The starting design was a 92-residue helical minibinder against a SpoVT-AbrB domain-containing protein. Its first helix lay across the target's strands and neighbouring loops, and its second helix rested against one of those loops.

Target sequence: MSGDKKKKTKRTVKGQLVLKTFARTTKSESLGVYLQTAEESFLIRPAAGNPFMDNPLAALAGKFIEATGRKSDYVFFADSWKEIPEDEAR

Starting design: SSPDERVDYIVAYLKMLDEDEADKYVEMVLKYGSFKTIRMLKRRLRRTIRRLKKKNPEMRRILRRVRRRLRRYLRENGEGDEEEEEEEEEED

Backbone model:
């Protein structure tokens, strides 16, 4: 009966953190932090804390990470992450 | 960071929470969120709840509880919308 396992199931994902603009804005605060995997790209941010806080993952832009968390809508809410070598991210 | 972006994150995160987690999270939203953002969130939750219909009654119930808390907060601070509040009361 409960068919929405995706929303409550933790996943581990690997990819490259990249900064992308949401639209044609000129402000850096409009930049989103995306995890670019082999198959898709999605917004990523820490799961815990204040939603009005700046995204600390932005400081890792360009790096490859492995993150564990849950995805809701098109946002991956990471409970934990660690930097990994590029060849391990594929 | 735009209020629309913040509202999108908050709604997406609320969909993952149980009732107790949602209550704690809403306290944070009310502490840091502007009245504009909280009104936008309340409107977005109404649409989200309607789109859920019968698909996930527990999530729908939690989101309705959150929306009621936002409505009460806005009224207590003189930021309520009487027309919207009448519709919401009828839906309860």
């Amino acid at each position: 009966m409960s068919g929405d396992k995706k929303k409550k199931t933790k996943r581990t994902v690997k990819g490259q953190l990249v900064l992308k603009t949401f639209a044609r804005t000129t402000k850096s605060e409009s930049l989103g932090v995306y995890l670019q995997t082999a198959e898709e790209s999605f917004l990523i941010r820490p799961a815990a804390g204040n939603p009005f806080m700046d995204n600390p993952l932005a400081a890792l832009a360009g790096k490859f990470i492995e993150a564990t968390g849950r995805k809701s809508d098109y946002v991956f809410f990471a409970d934990s992450w660690k930097e990994i070598p590029e060849d391990e991210a594929r | 960071s735009s209020p629309d972006e913040r509202v999108d994150y908050i709604v997406a995160y609320l969909k993952m929470l149980d009732e107790d987690e949602a209550d704690k999270y809403v306290e944070m939203v009310l502490k840091y969120g502007s009245f504009k953002t909280i009104r936008m969130l309340k409107r977005r939750l109404r649409r989200t709840i309607r789109r859920l219909k019968k698909k996930n009654p527990e999530m729908r119930r939690i989101l309705r509880r959150v929306r009621r808390r936002l409505r009460r907060y806005l009224r207590e601070n003189g930021e309520g919308d009487e027309e919207e509040e009448e519709e919401e009361e009828e839906e309860d």

Helix 1 of the binder covered target R45, S72, V75 and F77, while residues from helices 1 to 3 gathered around target P51 and F52. All structures and outcomes described here were computed, and none was verified by measurement.

The first mutant, Y9E/Y13M, changed two tyrosines in helix 1. Y9 had packed against target R45 and V75, while Y13 had touched target A47 and F77 and hydrogen-bonded to the A47 backbone. Introduced into the binder, the pair improved predicted affinity, and this mutant became the current lead. E9 formed a salt bridge with target R45, and M13 kept the packing without the hydrogen bond. The charge pairing plausibly helped, but neither mutation was tested alone.

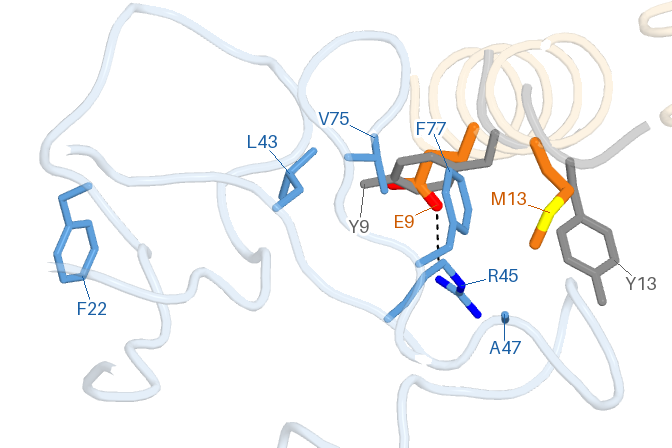
Y9E/Y13M, with old side chains in gray, new ones in orange, and target residues including R45, A47, V75 and F77 in blue. Dashes in these pictures mark polar contacts in a single prediction; the text counts only contacts that most of the models share.

R6K altered a helix 1 arginine that lay against target F52, hydrogen-bonded to its backbone and sat near the like charge of target R45. The mutant was predicted to be a better binder than the current lead and replaced it. K6 stayed against F52 and near R45, but its hydrogen bond moved to the target P51 backbone, and binder V29 eased off F52. Lysine's smaller charged tip may fit this loop more comfortably.

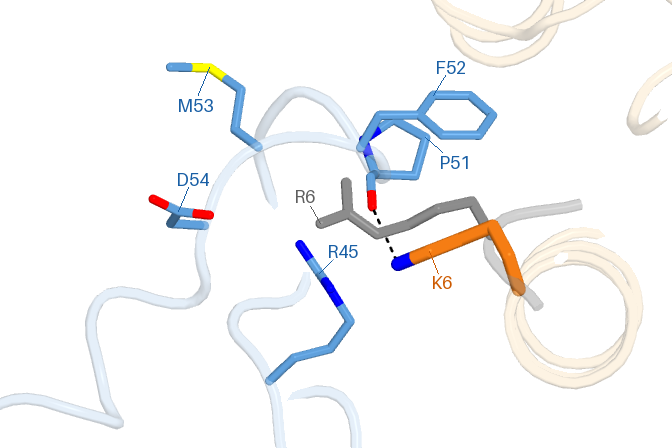
R6K beside target R45, P51 and F52.

M13F put an aromatic ring where methionine had contacted target A47 and F77. With this mutation, predicted binding went down. F13 touched the same residues, and binder D18 gained packing against target K7, so the contacts did not explain the loss.

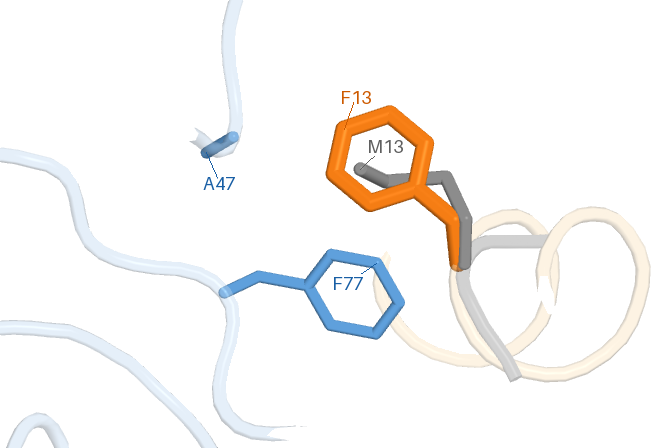
M13F with target A47 and F77.

K15D reversed the charge of a helix 1 lysine that lay against target D73 and formed a salt bridge with it. Modelled affinity was compromised. D15 paired with target K8 instead, and binder A12 also lost contact with D73. The new salt bridge apparently could not make up for placing an acid near the target's aspartate.

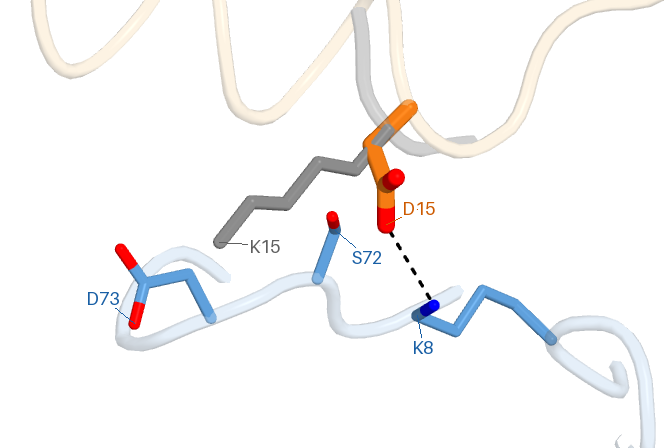
K15D among target K8, S72 and D73.

G33Y placed a large side chain on a binder loop glycine that had only grazed target F52. The mutant was computed to be a far worse binder than the current lead. No reliable binding pose emerged, so its contacts could not be read. The loop may need glycine's small size or its backbone freedom.

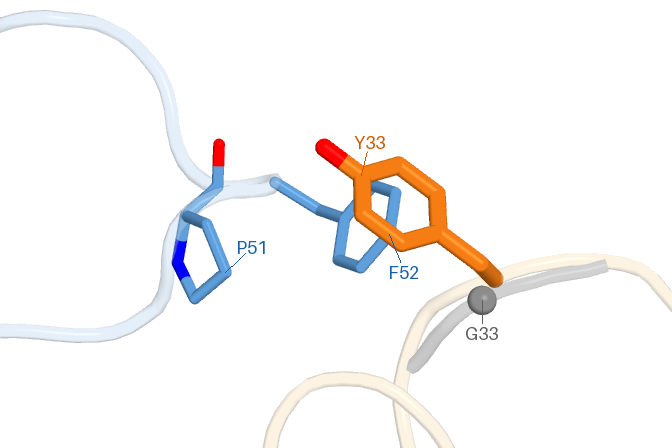
G33Y laid onto the earlier design's pose, near target P51 and F52.

V29M/K55L combined a helix 2 position at the fringe of target P51 and F52 with a loop position that had no lasting target contact. Predicted binding fell sharply. Neither new side chain engaged the target further. Binder E21 gained a salt bridge to target R70, while binder K6 lost its hydrogen bond to target P51. The damage may have been indirect and could not be assigned to either mutation.

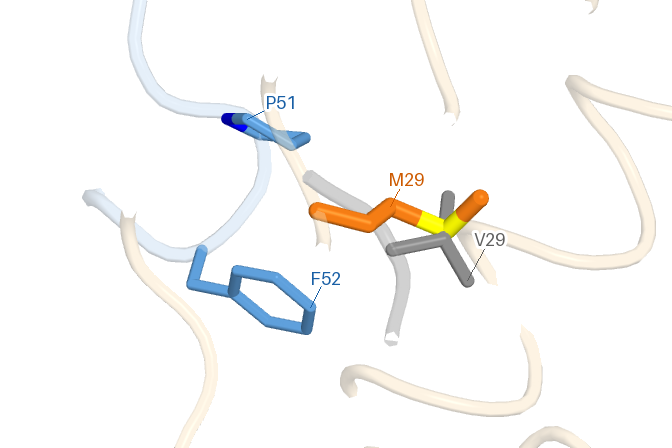
V29M next to target P51 and F52.

A12F/M28F changed helices 1 and 2 together. A12 had nestled among target S72, D73, V75 and F77, with a backbone hydrogen bond to S72, and M28 had rested on target G49 and P51. Expected affinity was severely compromised. The binder shifted, bringing F12 against target F22, A23 and L43, and F28 against target A48 and P51. Binder E5 left target F22, and binder K6 lost its hydrogen bond. The alanine's site probably had no room for a ring, although F28 may have contributed.

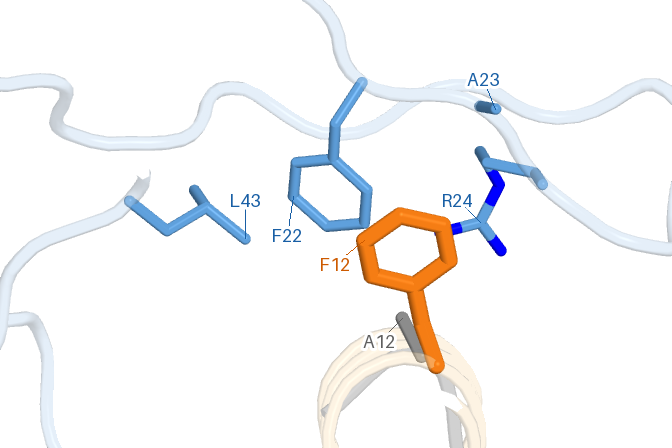
A12F, with the old binder laid onto the new pose, near target F22, A23 and L43.

V29L lengthened the helix 2 valine that just brushed target P51 and F52. This mutant was a worse predicted binder than the current lead. L29 packed against both residues, and binder S1 and D18 gained contacts with target S30 and K7, respectively. These additions did not explain the result, though a longer side chain here might crowd the target loop.

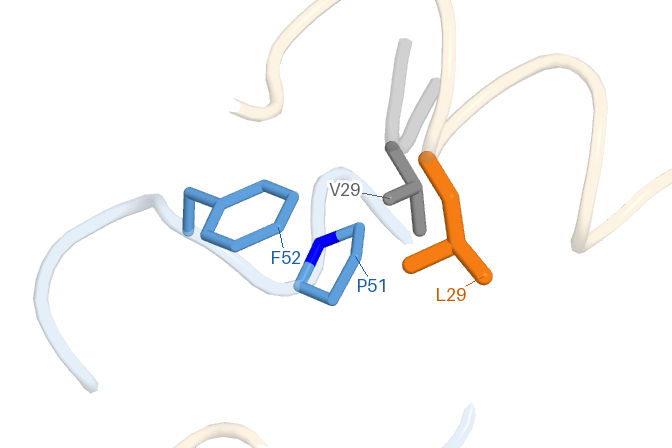
V29L with target P51 and F52.

M13L put a branched side chain in place of the methionine spanning target A47 and F77. Once it was applied, computed binding dropped steeply. L13 touched F77 but no longer reached A47, and binder K6 lost its hydrogen bond to target P51. New contacts from binder I10 to target P51 and binder E21 to target R70 did not compensate. Leucine may have been the wrong shape to bridge the site.

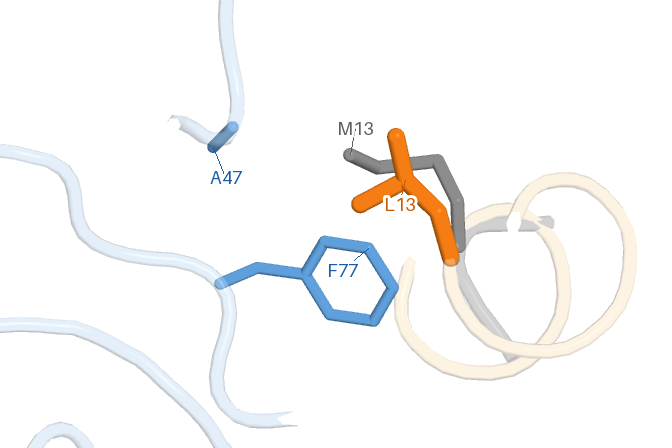
M13L beside target A47 and F77.

K6M/M28Q replaced the lysine that sat near target R45, touched target F52 and hydrogen-bonded to target P51, along with the methionine on target G49 and P51. Together the mutations reduced predicted affinity. M6 kept only the F52 contact, Q28 moved to target N50, and binder I10 picked up P51. Losing the hydrogen bond, the methionine's packing or both seemingly outweighed any relief of charge repulsion.

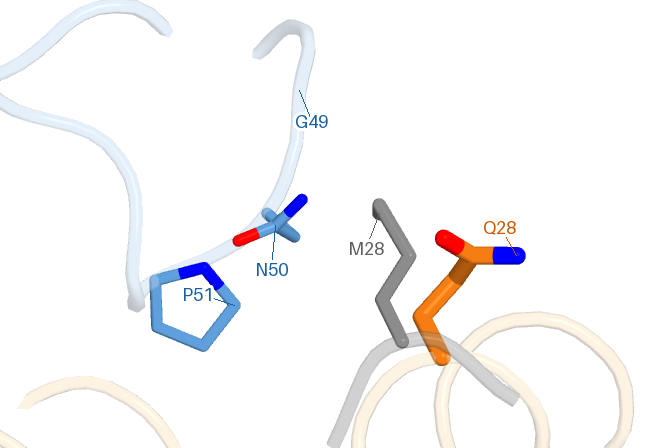
M28Q along target G49, N50 and P51.

E58H changed a helix 4 glutamate that made no persistent contact with the target. The mutant was predicted to bind about as well as the current lead and was not carried forward. H58 only skimmed target D4, suggesting that this peripheral position contributed little.

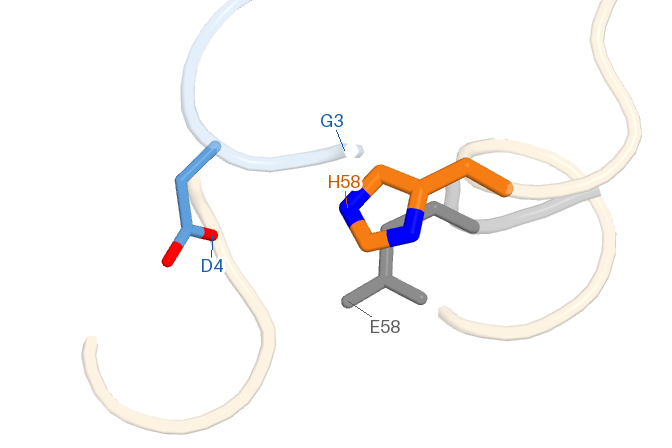
E58H near target G3 and D4.

L30I swapped in an isomer at a helix 2 position with no stable target contact. Modelled binding went down. I30 did not engage the target either, so the interface offered no explanation. Isoleucine branches close to the backbone, which may have suited the helix or the binder's own packing less well.

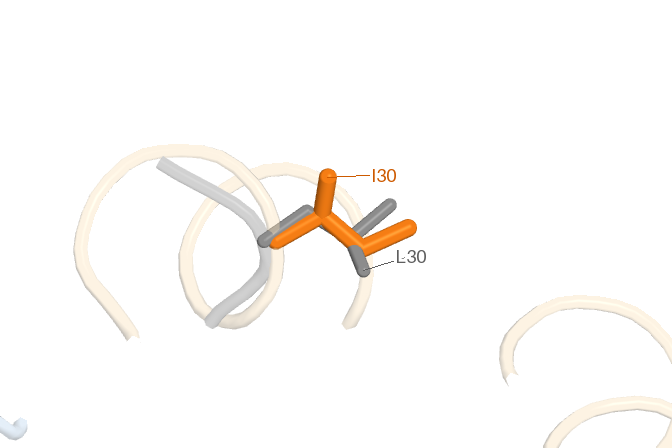
L30I, with no target residue close enough to be drawn.

Y32I removed a helix 2 ring that leaned on target N50 and F52. In the binder, it gave a weaker predicted affinity. I32 retained both partners, and binder I10 and V29 gained contacts with target P51 and F52, respectively. The contacts left the loss unexplained, but a flat ring may cover this loop better.

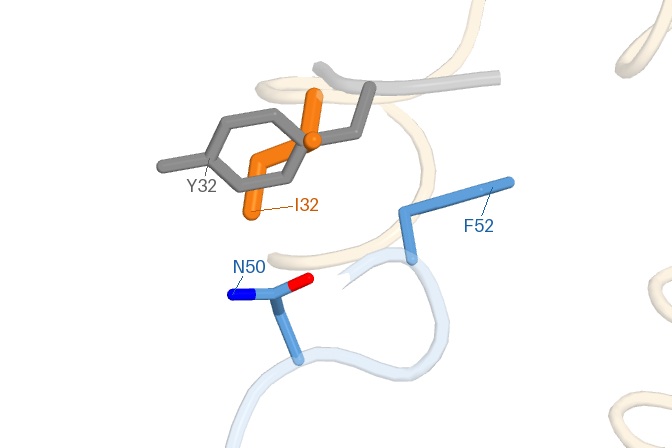
Y32I against target N50 and F52.

M16L changed the methionine at the end of helix 1, which touched target K8, R70, S72 and F77. The mutant was a better binder in the prediction and became the current lead, retaining R6K/Y9E/Y13M. L16 kept all those partners and added a backbone hydrogen bond to R70. Leucine may have seated the helix end more closely while preserving its nonpolar packing.

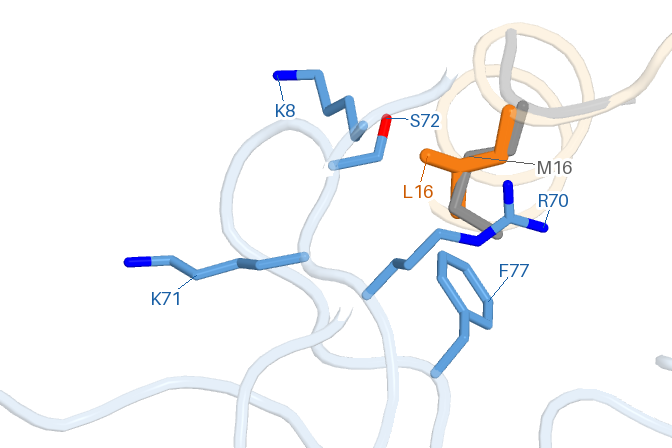
M16L among target K8, R70, S72 and F77.

M13H brought a small polar ring to the position where methionine met target A47 and F77. Predicted binding stayed roughly flat, and M13 was kept. H13 contacted both residues, which suggested that fit mattered more here than hydrophobicity.

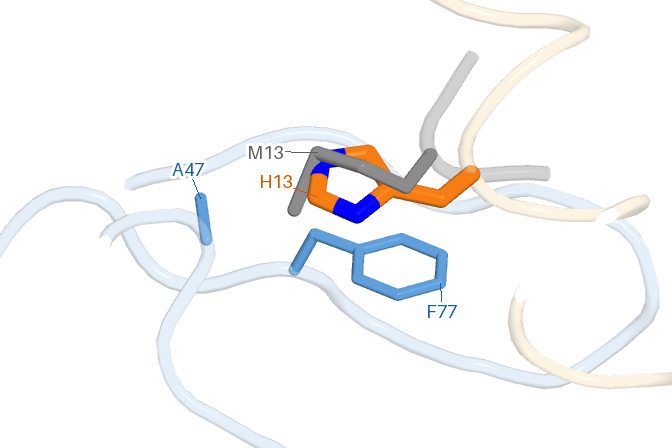
M13H with target A47 and F77.

L16Q put an amide in place of the leucine that packed against target K8, R70, S72 and F77 and made a backbone hydrogen bond to R70. Computed affinity was greatly compromised. Q16 lost both the F77 contact and the hydrogen bond, although binder E21 paired with target R70 and binder V29 reached target F52. A polar tip was probably a poor partner for the F77 ring from this position.

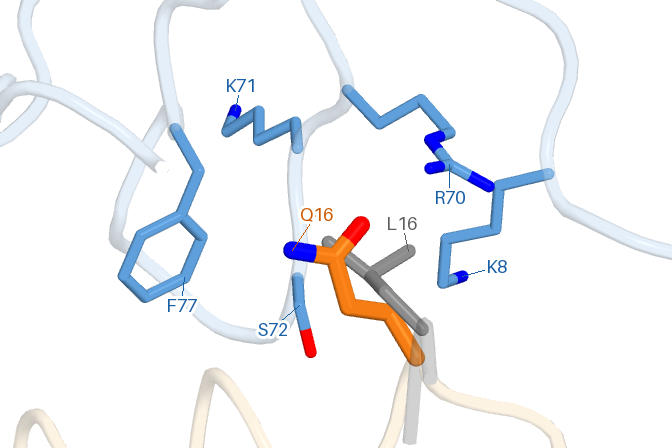
L16Q beside target K8, R70, S72 and F77.

Y25D replaced a helix 2 tyrosine that lay against target P51. The mutant was expected to be a much worse binder than the current lead. D25 made no sustained target contact. Binder M13 also lost target A47, binder M28 lost target G49, and binder D18 lost its salt bridge to target K7. Aromatic rings pack well against proline, and this one may have steadied the surrounding interface too.

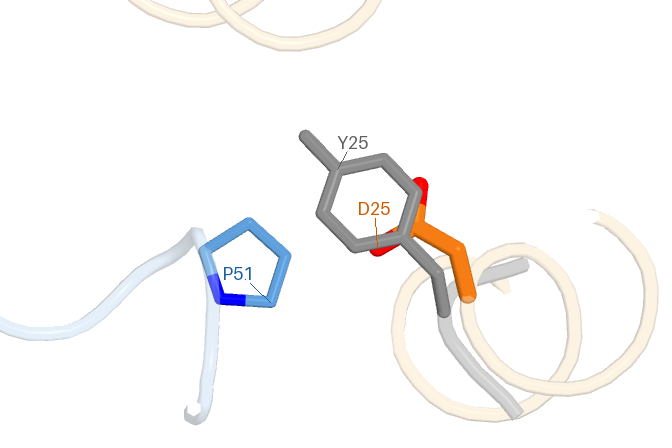
Y25D with target P51.

M13K introduced a charge at the methionine lying against target A47 and F77. Modelled binding remained about level, and the current lead was unchanged. K13 packed against F77 and hydrogen-bonded to the A47 backbone, as the original tyrosine had. That bond plausibly made up for the lost packing on A47.

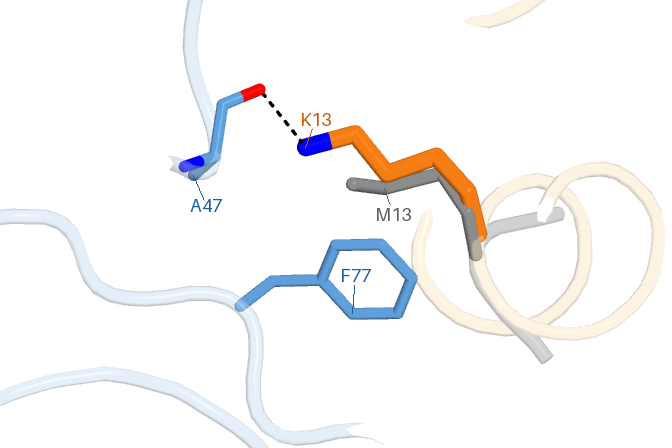
M13K next to target A47 and F77.

The best design overall was R6K/Y9E/Y13M/M16L, which had a confidently modelled interface and was predicted to bind far better than the starting design.

Final design: SSPDEKVDEIVAMLKLLDEDEADKYVEMVLKYGSFKTIRMLKRRLRRTIRRLKKKNPEMRRILRRVRRRLRRYLRENGEGDEEEEEEEEEED

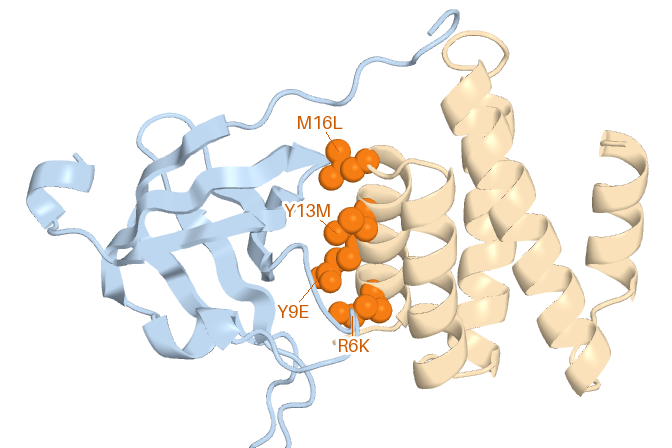
The final complex, with the target in pale blue, the binder in pale orange and the side chains that differ from the start as orange spheres.

The predictions favored a binder whose first helix matched the target's charges and packed closely around target F77. That meant lysine at binder position 15 facing target D73, a small residue at 12, leucine at 16 and glutamate at 9 facing target R45, although 9 and 12 were only changed in double mutants. At position 13, methionine, histidine and lysine served about equally, each reaching target A47 and F77. Leucine lost A47 and fared much worse, while phenylalanine fared worse despite touching both.

Around target P51 and F52, the predictions favored lysine at binder position 6, tyrosines at 25 and 32, valine at 29, glycine at 33 and, less certainly, methionine at 28. They argued against added bulk at 12, 29 or 33, aspartate at 15 or 25, glutamine at 16 and isoleucine at 30 or 32. Extra contacts alone were no guarantee of better predicted binding.